Target, glycine cleavage system H protein from Spirurina: MVAYCTRAIQRLFPSAVTCESLFIPMYRTIAMSQRSFSDRYYTKKHEWVIVEGNTAVVGISDFAQAALGDIVYAELPEIGKELHAGDSAGAVESVKAASDIYSPISGTVTEKNIEIESNPSLINKSALSKGWLYKLKLKDANELKELMNEAAYEAFKKIEEAAH

Starting minibinder: ESLGRRIEDIIIYIGKIIKRLIEAIEMLENGEGDEEEIIKEIEKLLIKLKFLMELLERLLERAQ

This is the structural model for those sequences.
Amino acid sequence: MVAYCTRAIQRLFPSAVTCESLFIPMYRTIAMSQRSFSDRYYTKKHEWVIVEGNTAVVGISDFAQAALGDIVYAELPEIGKELHAGDSAGAVESVKAASDIYSPISGTVTEKNIEIESNPSLINKSALSKGWLYKLKLKDANELKELMNEAAYEAFKKIEEAAH
Amino acid sequence: ESLGRRIEDIIIYIGKIIKRLIEAIEMLENGEGDEEEIIKEIEKLLIKLKFLMELLERLLERAQ
Repeated sequence: MVAYCTRAIQRLFPSAVTCESLFIPMYRTIAMSQRSFSDRYYTKKHEWVIVEGNTAVVGISDFAQAALGDIVYAELPEIGKELHAGDSAGAVESVKAASDIYSPISGTVTEKNIEIESNPSLINKSALSKGWLYKLKLKDANELKELMNEAAYEAFKKIEEAAH
Repeated sequence: ESLGRRIEDIIIYIGKIIKRLIEAIEMLENGEGDEEEIIKEIEKLLIKLKFLMELLERLLERAQ
């Protein structure tokens, strides 16, 4: 009786009763307790970086795009360029101002967002998501310790706004 | 920012682009500076102008 019921269940849900199906609740719990690998880190120059494995994605903050206004041009780093933390990586130009962009972390450029080249306003519309600028292959993930997490960046913005 | 302020800022910026285009063309005519670098600057200015005209058109449609 029990063995027959077990075989019937496995026949109806062959892939659903694998270890992967039974691990979904455990996977969710582990992901919630793990360190925040996908957390966003910021520089004092209002760039952000997200690190996933050996890849860093770089953009500018919503504070930065709002301060610049309508963005009309972006100069992105060439694929294969080596950058060190703090190096000039390119520029963003708006109707009000031009601003250099700096790499928040050291690495080699592996990708640039070609949608920005044809539609620079994407940075205004989606600075933290679709408006990313370039990607790096990381040299040293320990450099993230020098950057601000979200809470520190919010505090930094308040201090900067009060000073001005 | 208000829609009117954005439109005004774009128009002012287009004026700056046109002024720089005229200056760059005059430099080429007079044989001043590095010709190759001036041509590259003109190409960048024309790309910006094209995008600005498209953005301005969209914003004017919103203003009716």

All structures and binding outcomes described here were predicted by computation rather than measured, and experiments might show otherwise.

In round 1, F51N was introduced into the starting binder, which served as the first reference, and was predicted to be a large improvement for binding. On binder helix 2, F51 had rested against target V72 and P120. N51 kept both contacts and added a hydrogen bond to the backbone of V72. An exposed backbone group needs a polar partner when a binder covers it, and the amide of asparagine can supply one where a phenyl ring cannot, which probably accounted for the gain. Elsewhere, binder I10 came to lie against target V95, and binder I47 against target Y73. Binder Y13 and K48 lost their packing with target E93, and Y13 also lost its hydrogen bond to that residue. The variant became the reference.

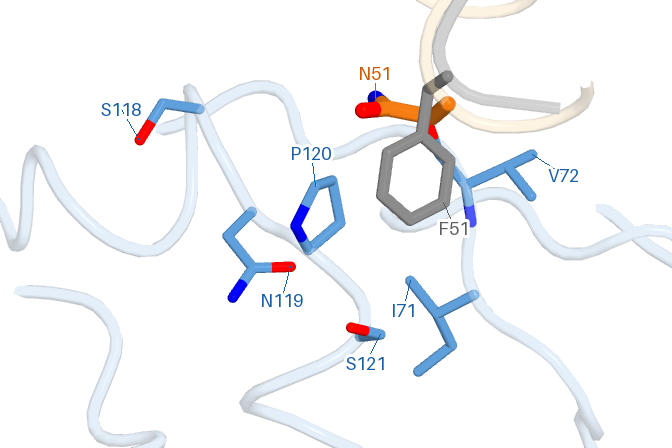
F51N near target V72, S118, P120 and S121, with the old side chain in gray, the new one in orange and target residues in blue. Only one of the repeated predictions is pictured each time, with dashes for its possible hydrogen bonds; some don't hold up in repeat predictions, and the text doesn't count them.

Round 2 compared the reference with its L52A variant, and the better predicted binder was the variant. L52, on helix 2, had packed against target V72, whereas the alanine only grazed it. At the same time, binder Y13 settled against V72 and recovered its packing and hydrogen bond with target E93. The shorter side chain may therefore have left room for the tyrosine on helix 1 to seat more fully. L52A was carried forward alongside F51N.

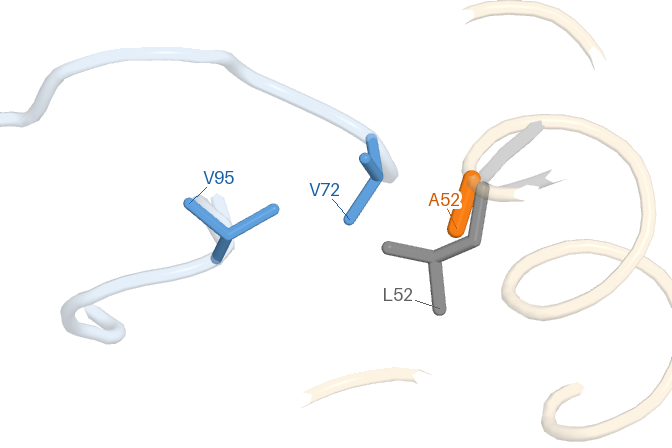
The binder substitution L52A, shown with target V72 and V95.

In round 3, K44R was computed against the reference, and the outcome was essentially flat for binding. Both lysine and arginine at this helix 2 position lay against target Y73. Each offers an aromatic ring a long, flexible chain ending in a positive charge, so the two appeared interchangeable here. The reference kept K44.

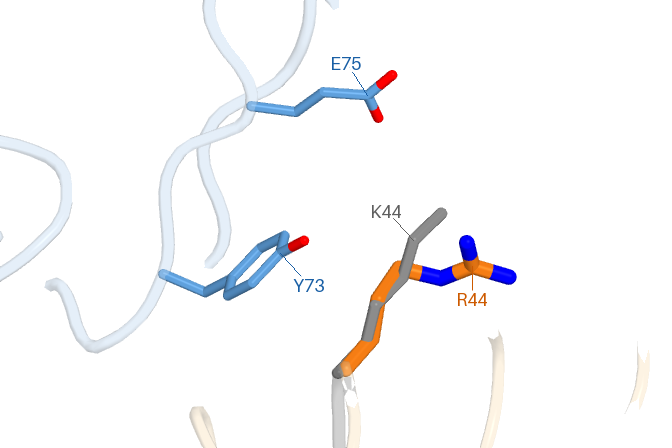
K44R on the binder, beside target Y73 and E75.

For K44F, in round 4, the computation gave much weaker binding to the target. The lysine had contacted target Y73, but the variant could not be placed reliably on the target, so its contacts offered no explanation. Given that arginine was tolerated, the position may need flexibility or a positive charge, perhaps because the acidic target E75 lies nearby. A rigid, neutral ring provides neither. The substitution was discarded.

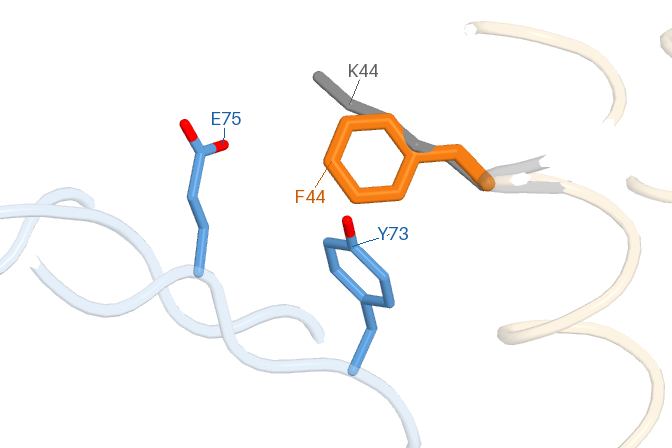
The K44F variant laid onto the earlier design's pose, with target Y73 and E75.

Introduced into the reference in round 5, D9N was a large setback for predicted binding. D9, on helix 1, had made only glancing contact with target V95 and K96, and the variant yielded no dependable bound structure. Asparagine has nearly the shape of aspartate but lacks its charge, so a lost attraction to K96 might have mattered in this particular binder. Such marginal contacts did not, however, explain the size of the effect. D9 was retained.

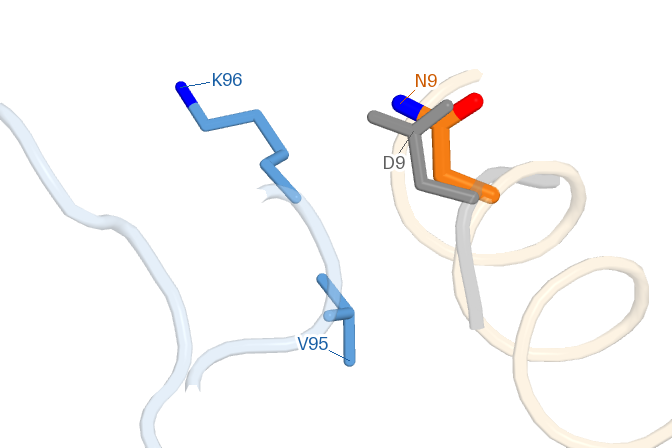
The D9N variant superimposed on the earlier design's pose, near target V95 and K96.

Between the reference and the K48Y variant of round 6, the better predicted binder was the reference, by a wide margin. K48, on helix 2, had packed against target Y73 and E93 and formed a salt bridge with E93. Tyrosine preserved the packing with both residues but, being neutral, could not form the bridge. This suggested that charge pairing with the glutamate was an important part of what the lysine contributed. The reference was unchanged.

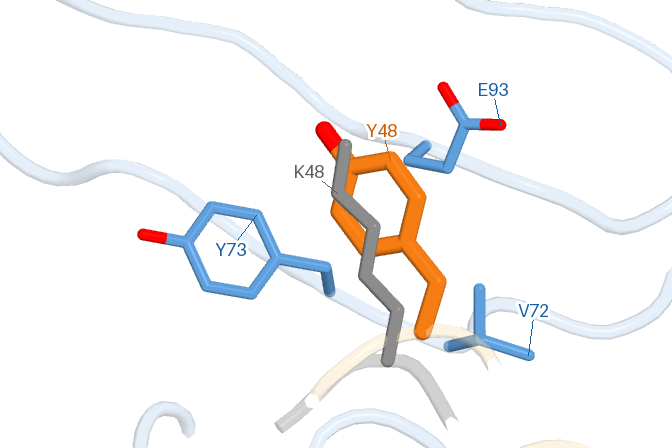
K48Y on the binder, with target V72, Y73 and E93.

Round 7 set K50R against the reference, with a computed outcome that was about level for binding. K50, on helix 2, had only brushed target S118, and the arginine made no persistent contact with the target. A substitution that conserved charge at the margin of the interface presumably had little to gain or disturb. It was not adopted.

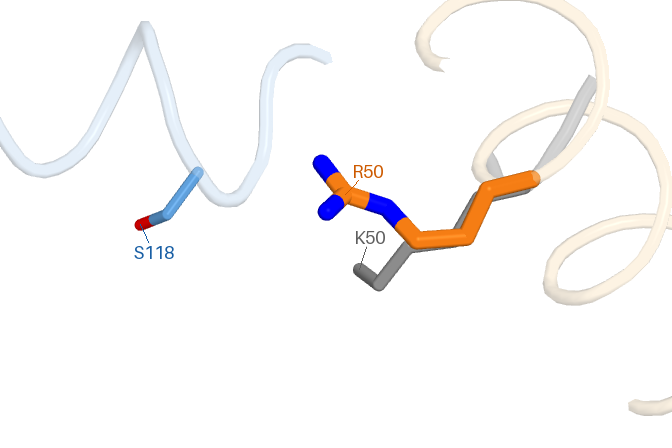
The binder substitution K50R, shown with target S118.

Modelling of R6K in round 8 indicated weaker binding to the target. R6, on helix 1, had formed a salt bridge with D70 in a target loop, and lysine formed one too, so the contacts alone did not account for the decline. Arginine reaches farther, and its flat guanidinium group can engage both oxygens of a carboxylate, which may have made it the better partner for D70. R6 stayed in place.

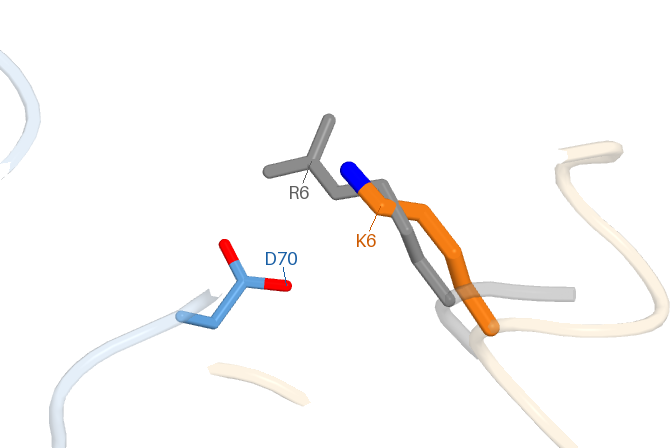
R6K on the binder, opposite target D70.

When introduced in round 9, Y13R was predicted to be a major setback for binding. From helix 1, Y13 had packed against target V72, E93 and V95 and hydrogen-bonded to E93. The placement of the variant was too uncertain for new contacts to be assigned. Although arginine could in principle pair with E93, the substitution removed an aromatic ring from between the target valines and put a charge beside their nonpolar side chains, a plausible cause of the loss. The variant was set aside.

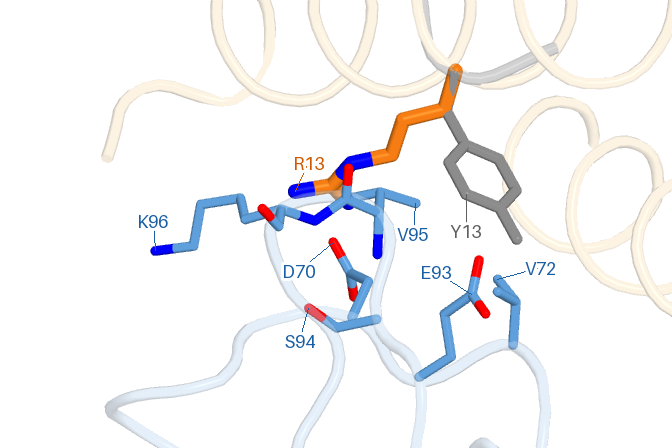
The Y13R variant laid onto the earlier design's pose, with target D70, V72, E93, S94, V95 and K96.

Of the two designs in round 10, the reference and its K48L variant, the reference was expected to bind far better. Leucine kept the lysine's packing against target Y73 and E93 and also reached target V72. However, the salt bridge to E93 disappeared, as did the packing of binder Y13 against that residue. As with K48Y, nonpolar contact apparently could not compensate for covering a glutamate without supplying a countercharge. K48 was kept.

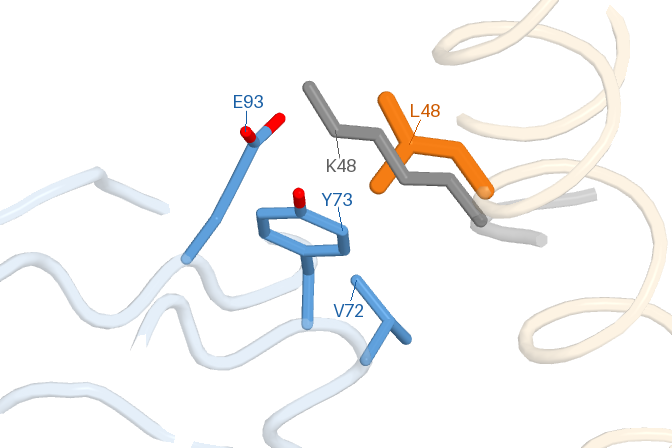
K48L on the binder, beside target V72, Y73 and E93.

In round 11, Y13F was computed against the reference, and the result was roughly neutral for binding. Phenylalanine, which lacks the tyrosine hydroxyl, still packed against target V72 and V95 but gave up the hydrogen bond and packing with target E93. Read together with Y13R, this implied that the ring's fit against the valines mattered more than the polar contact. The reference retained Y13.

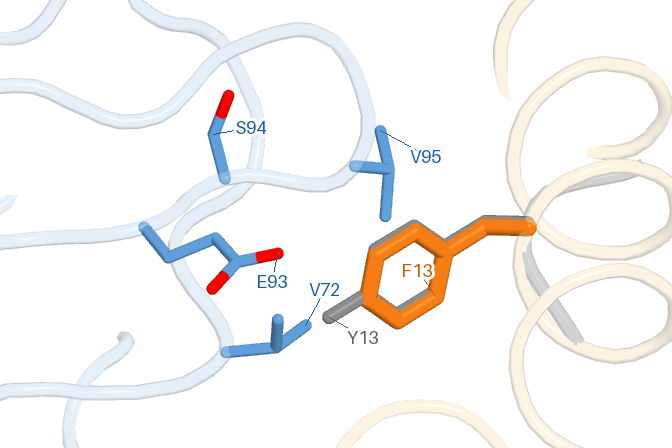
Y13F with the old binder laid onto the new pose, showing target V72, E93, S94 and V95.

The prediction for K48N, in round 12, was much weaker binding to the target. No trustworthy arrangement of the complex emerged, so the new contacts were unknown. Asparagine is short and uncharged, and could neither reproduce the lysine's salt bridge to target E93 nor easily match its reach along target Y73. Aromatic, aliphatic and polar neutral replacements had now all fared poorly, which pointed to the positive charge as the feature they lacked. The substitution was rejected.

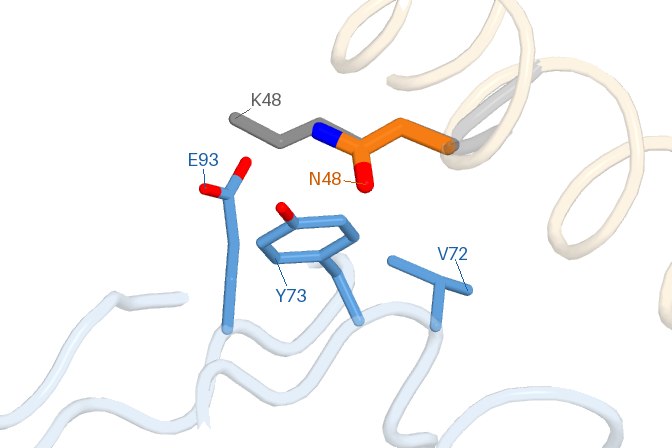
The K48N variant superimposed on the earlier design's pose, with target V72, Y73 and E93.

Introduced in round 13, I10A was an improvement for modelled binding. I10, on helix 1, had packed against target V95, which the alanine scarcely reached. Meanwhile E1, at the binder's N terminus, gained contact with target K96. Removing a bulky, branched side chain may have let this end of the binder sit more favorably against the target loop bearing V95 and K96. I10A joined F51N and L52A in the new reference.

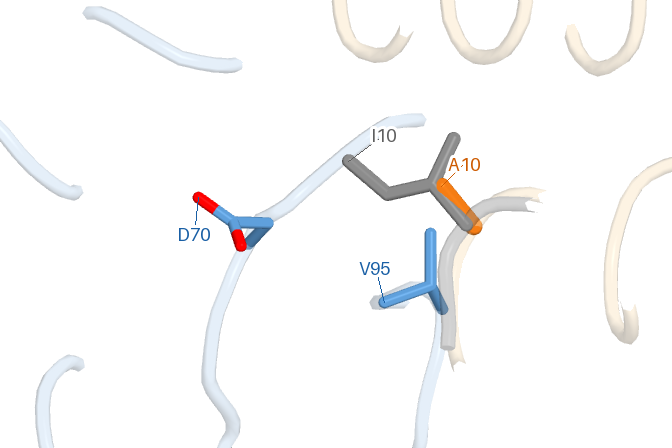
The binder substitution I10A, shown with target D70 and V95.

Round 14 repeated D9N, now in the reference carrying I10A, and neither design was predicted to bind appreciably better than the other. Aspartate and asparagine both merely skimmed target V95 and K96. The contrast with round 5 showed that the charge at position 9 was not a fixed requirement in the predictions. The contact between binder E1 and target K96 that accompanied I10A may have made D9 dispensable, although this was not tested directly. D9N was not carried forward.

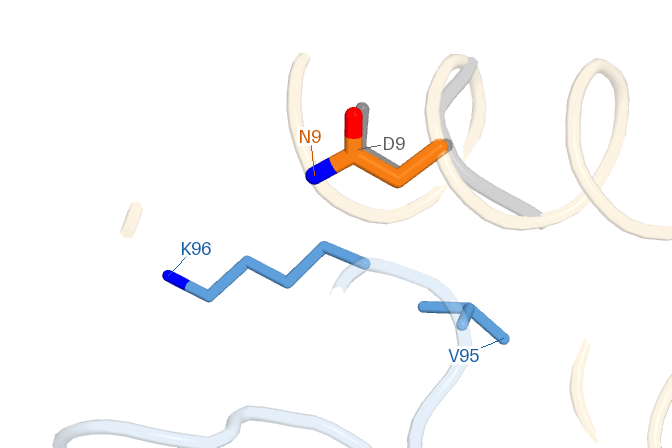
D9N on the binder, beside target V95 and K96.

In round 15, A52V was evaluated against the reference, and the computed outcome was about flat for binding. Valine restored the packing against target V72 that alanine had largely given up, without evident benefit. Since leucine had done worse than alanine in an earlier background, the position appeared to accommodate a small or medium side chain, with direct contact to V72 counting for little. A52 remained.

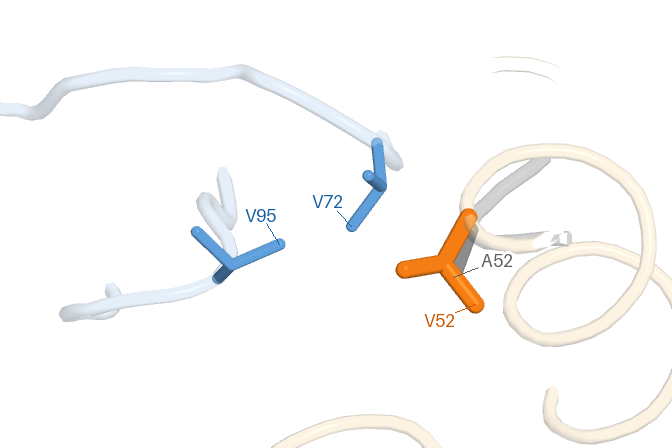
A52V on the binder, with target V72 and V95.

For L55F, in round 16, the computation gave weaker binding to the target. L55, on helix 2, had rested against target D70. Phenylalanine kept that contact and extended to target V95, but binder E1 no longer packed against target K96. The larger ring may have shifted the binder relative to this loop, costing more than the added contact returned. The substitution was not kept.

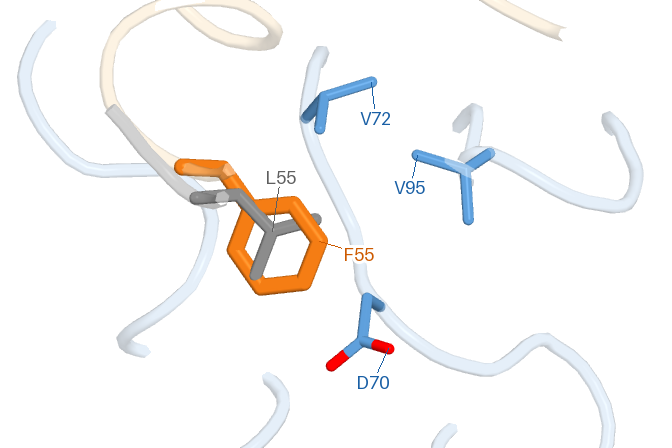
The binder substitution L55F, shown with target D70, V72 and V95.

The best design overall was the reference established in round 13, I10A+F51N+L52A. It was predicted to bind far better than the starting minibinder, and its interface was modelled with confidence.

Final minibinder: ESLGRRIEDAIIYIGKIIKRLIEAIEMLENGEGDEEEIIKEIEKLLIKLKNAMELLERLLERAQ

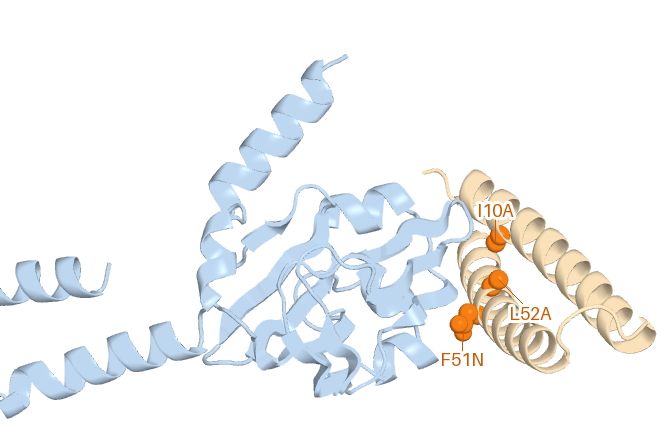
The whole final complex, with the target in pale blue, the binder in pale orange and the side chains that differ from the start (I10A+F51N+L52A) as orange spheres.

Taken together, the predictions favored a binder that covered target V72, Y73 and V95 while giving partners to the polar groups around them. Binder positions 6, 13, 48 and 51 appeared to carry the interface. At position 51, asparagine, able to hydrogen-bond to the backbone of target V72, was strongly preferred to phenylalanine. Position 48 called for a long, positive side chain, with lysine pairing to target E93. Position 13 was best served by an aromatic ring, either tyrosine or phenylalanine, against target V72 and V95, and position 6 by arginine rather than lysine opposite target D70. In support, binder K44 and I47 lay against target Y73, with arginine also acceptable at 44. Binder L55 rested against target D70, and binder E1 formed a salt bridge with target K96 in the final model.

The predictions also favored small side chains beside these anchors, namely alanine at binder position 10 and alanine or valine at 52. They argued against neutral replacements for K48, arginine at 13 and phenylalanine at 44, 51 or 55, and they tolerated loss of the D9 charge only once I10A was present. Added nonpolar contact at positions 48, 52 and 55 did not improve predicted binding, which appeared to depend more on satisfying the target's charges and backbone and on leaving the anchoring residues room to fit.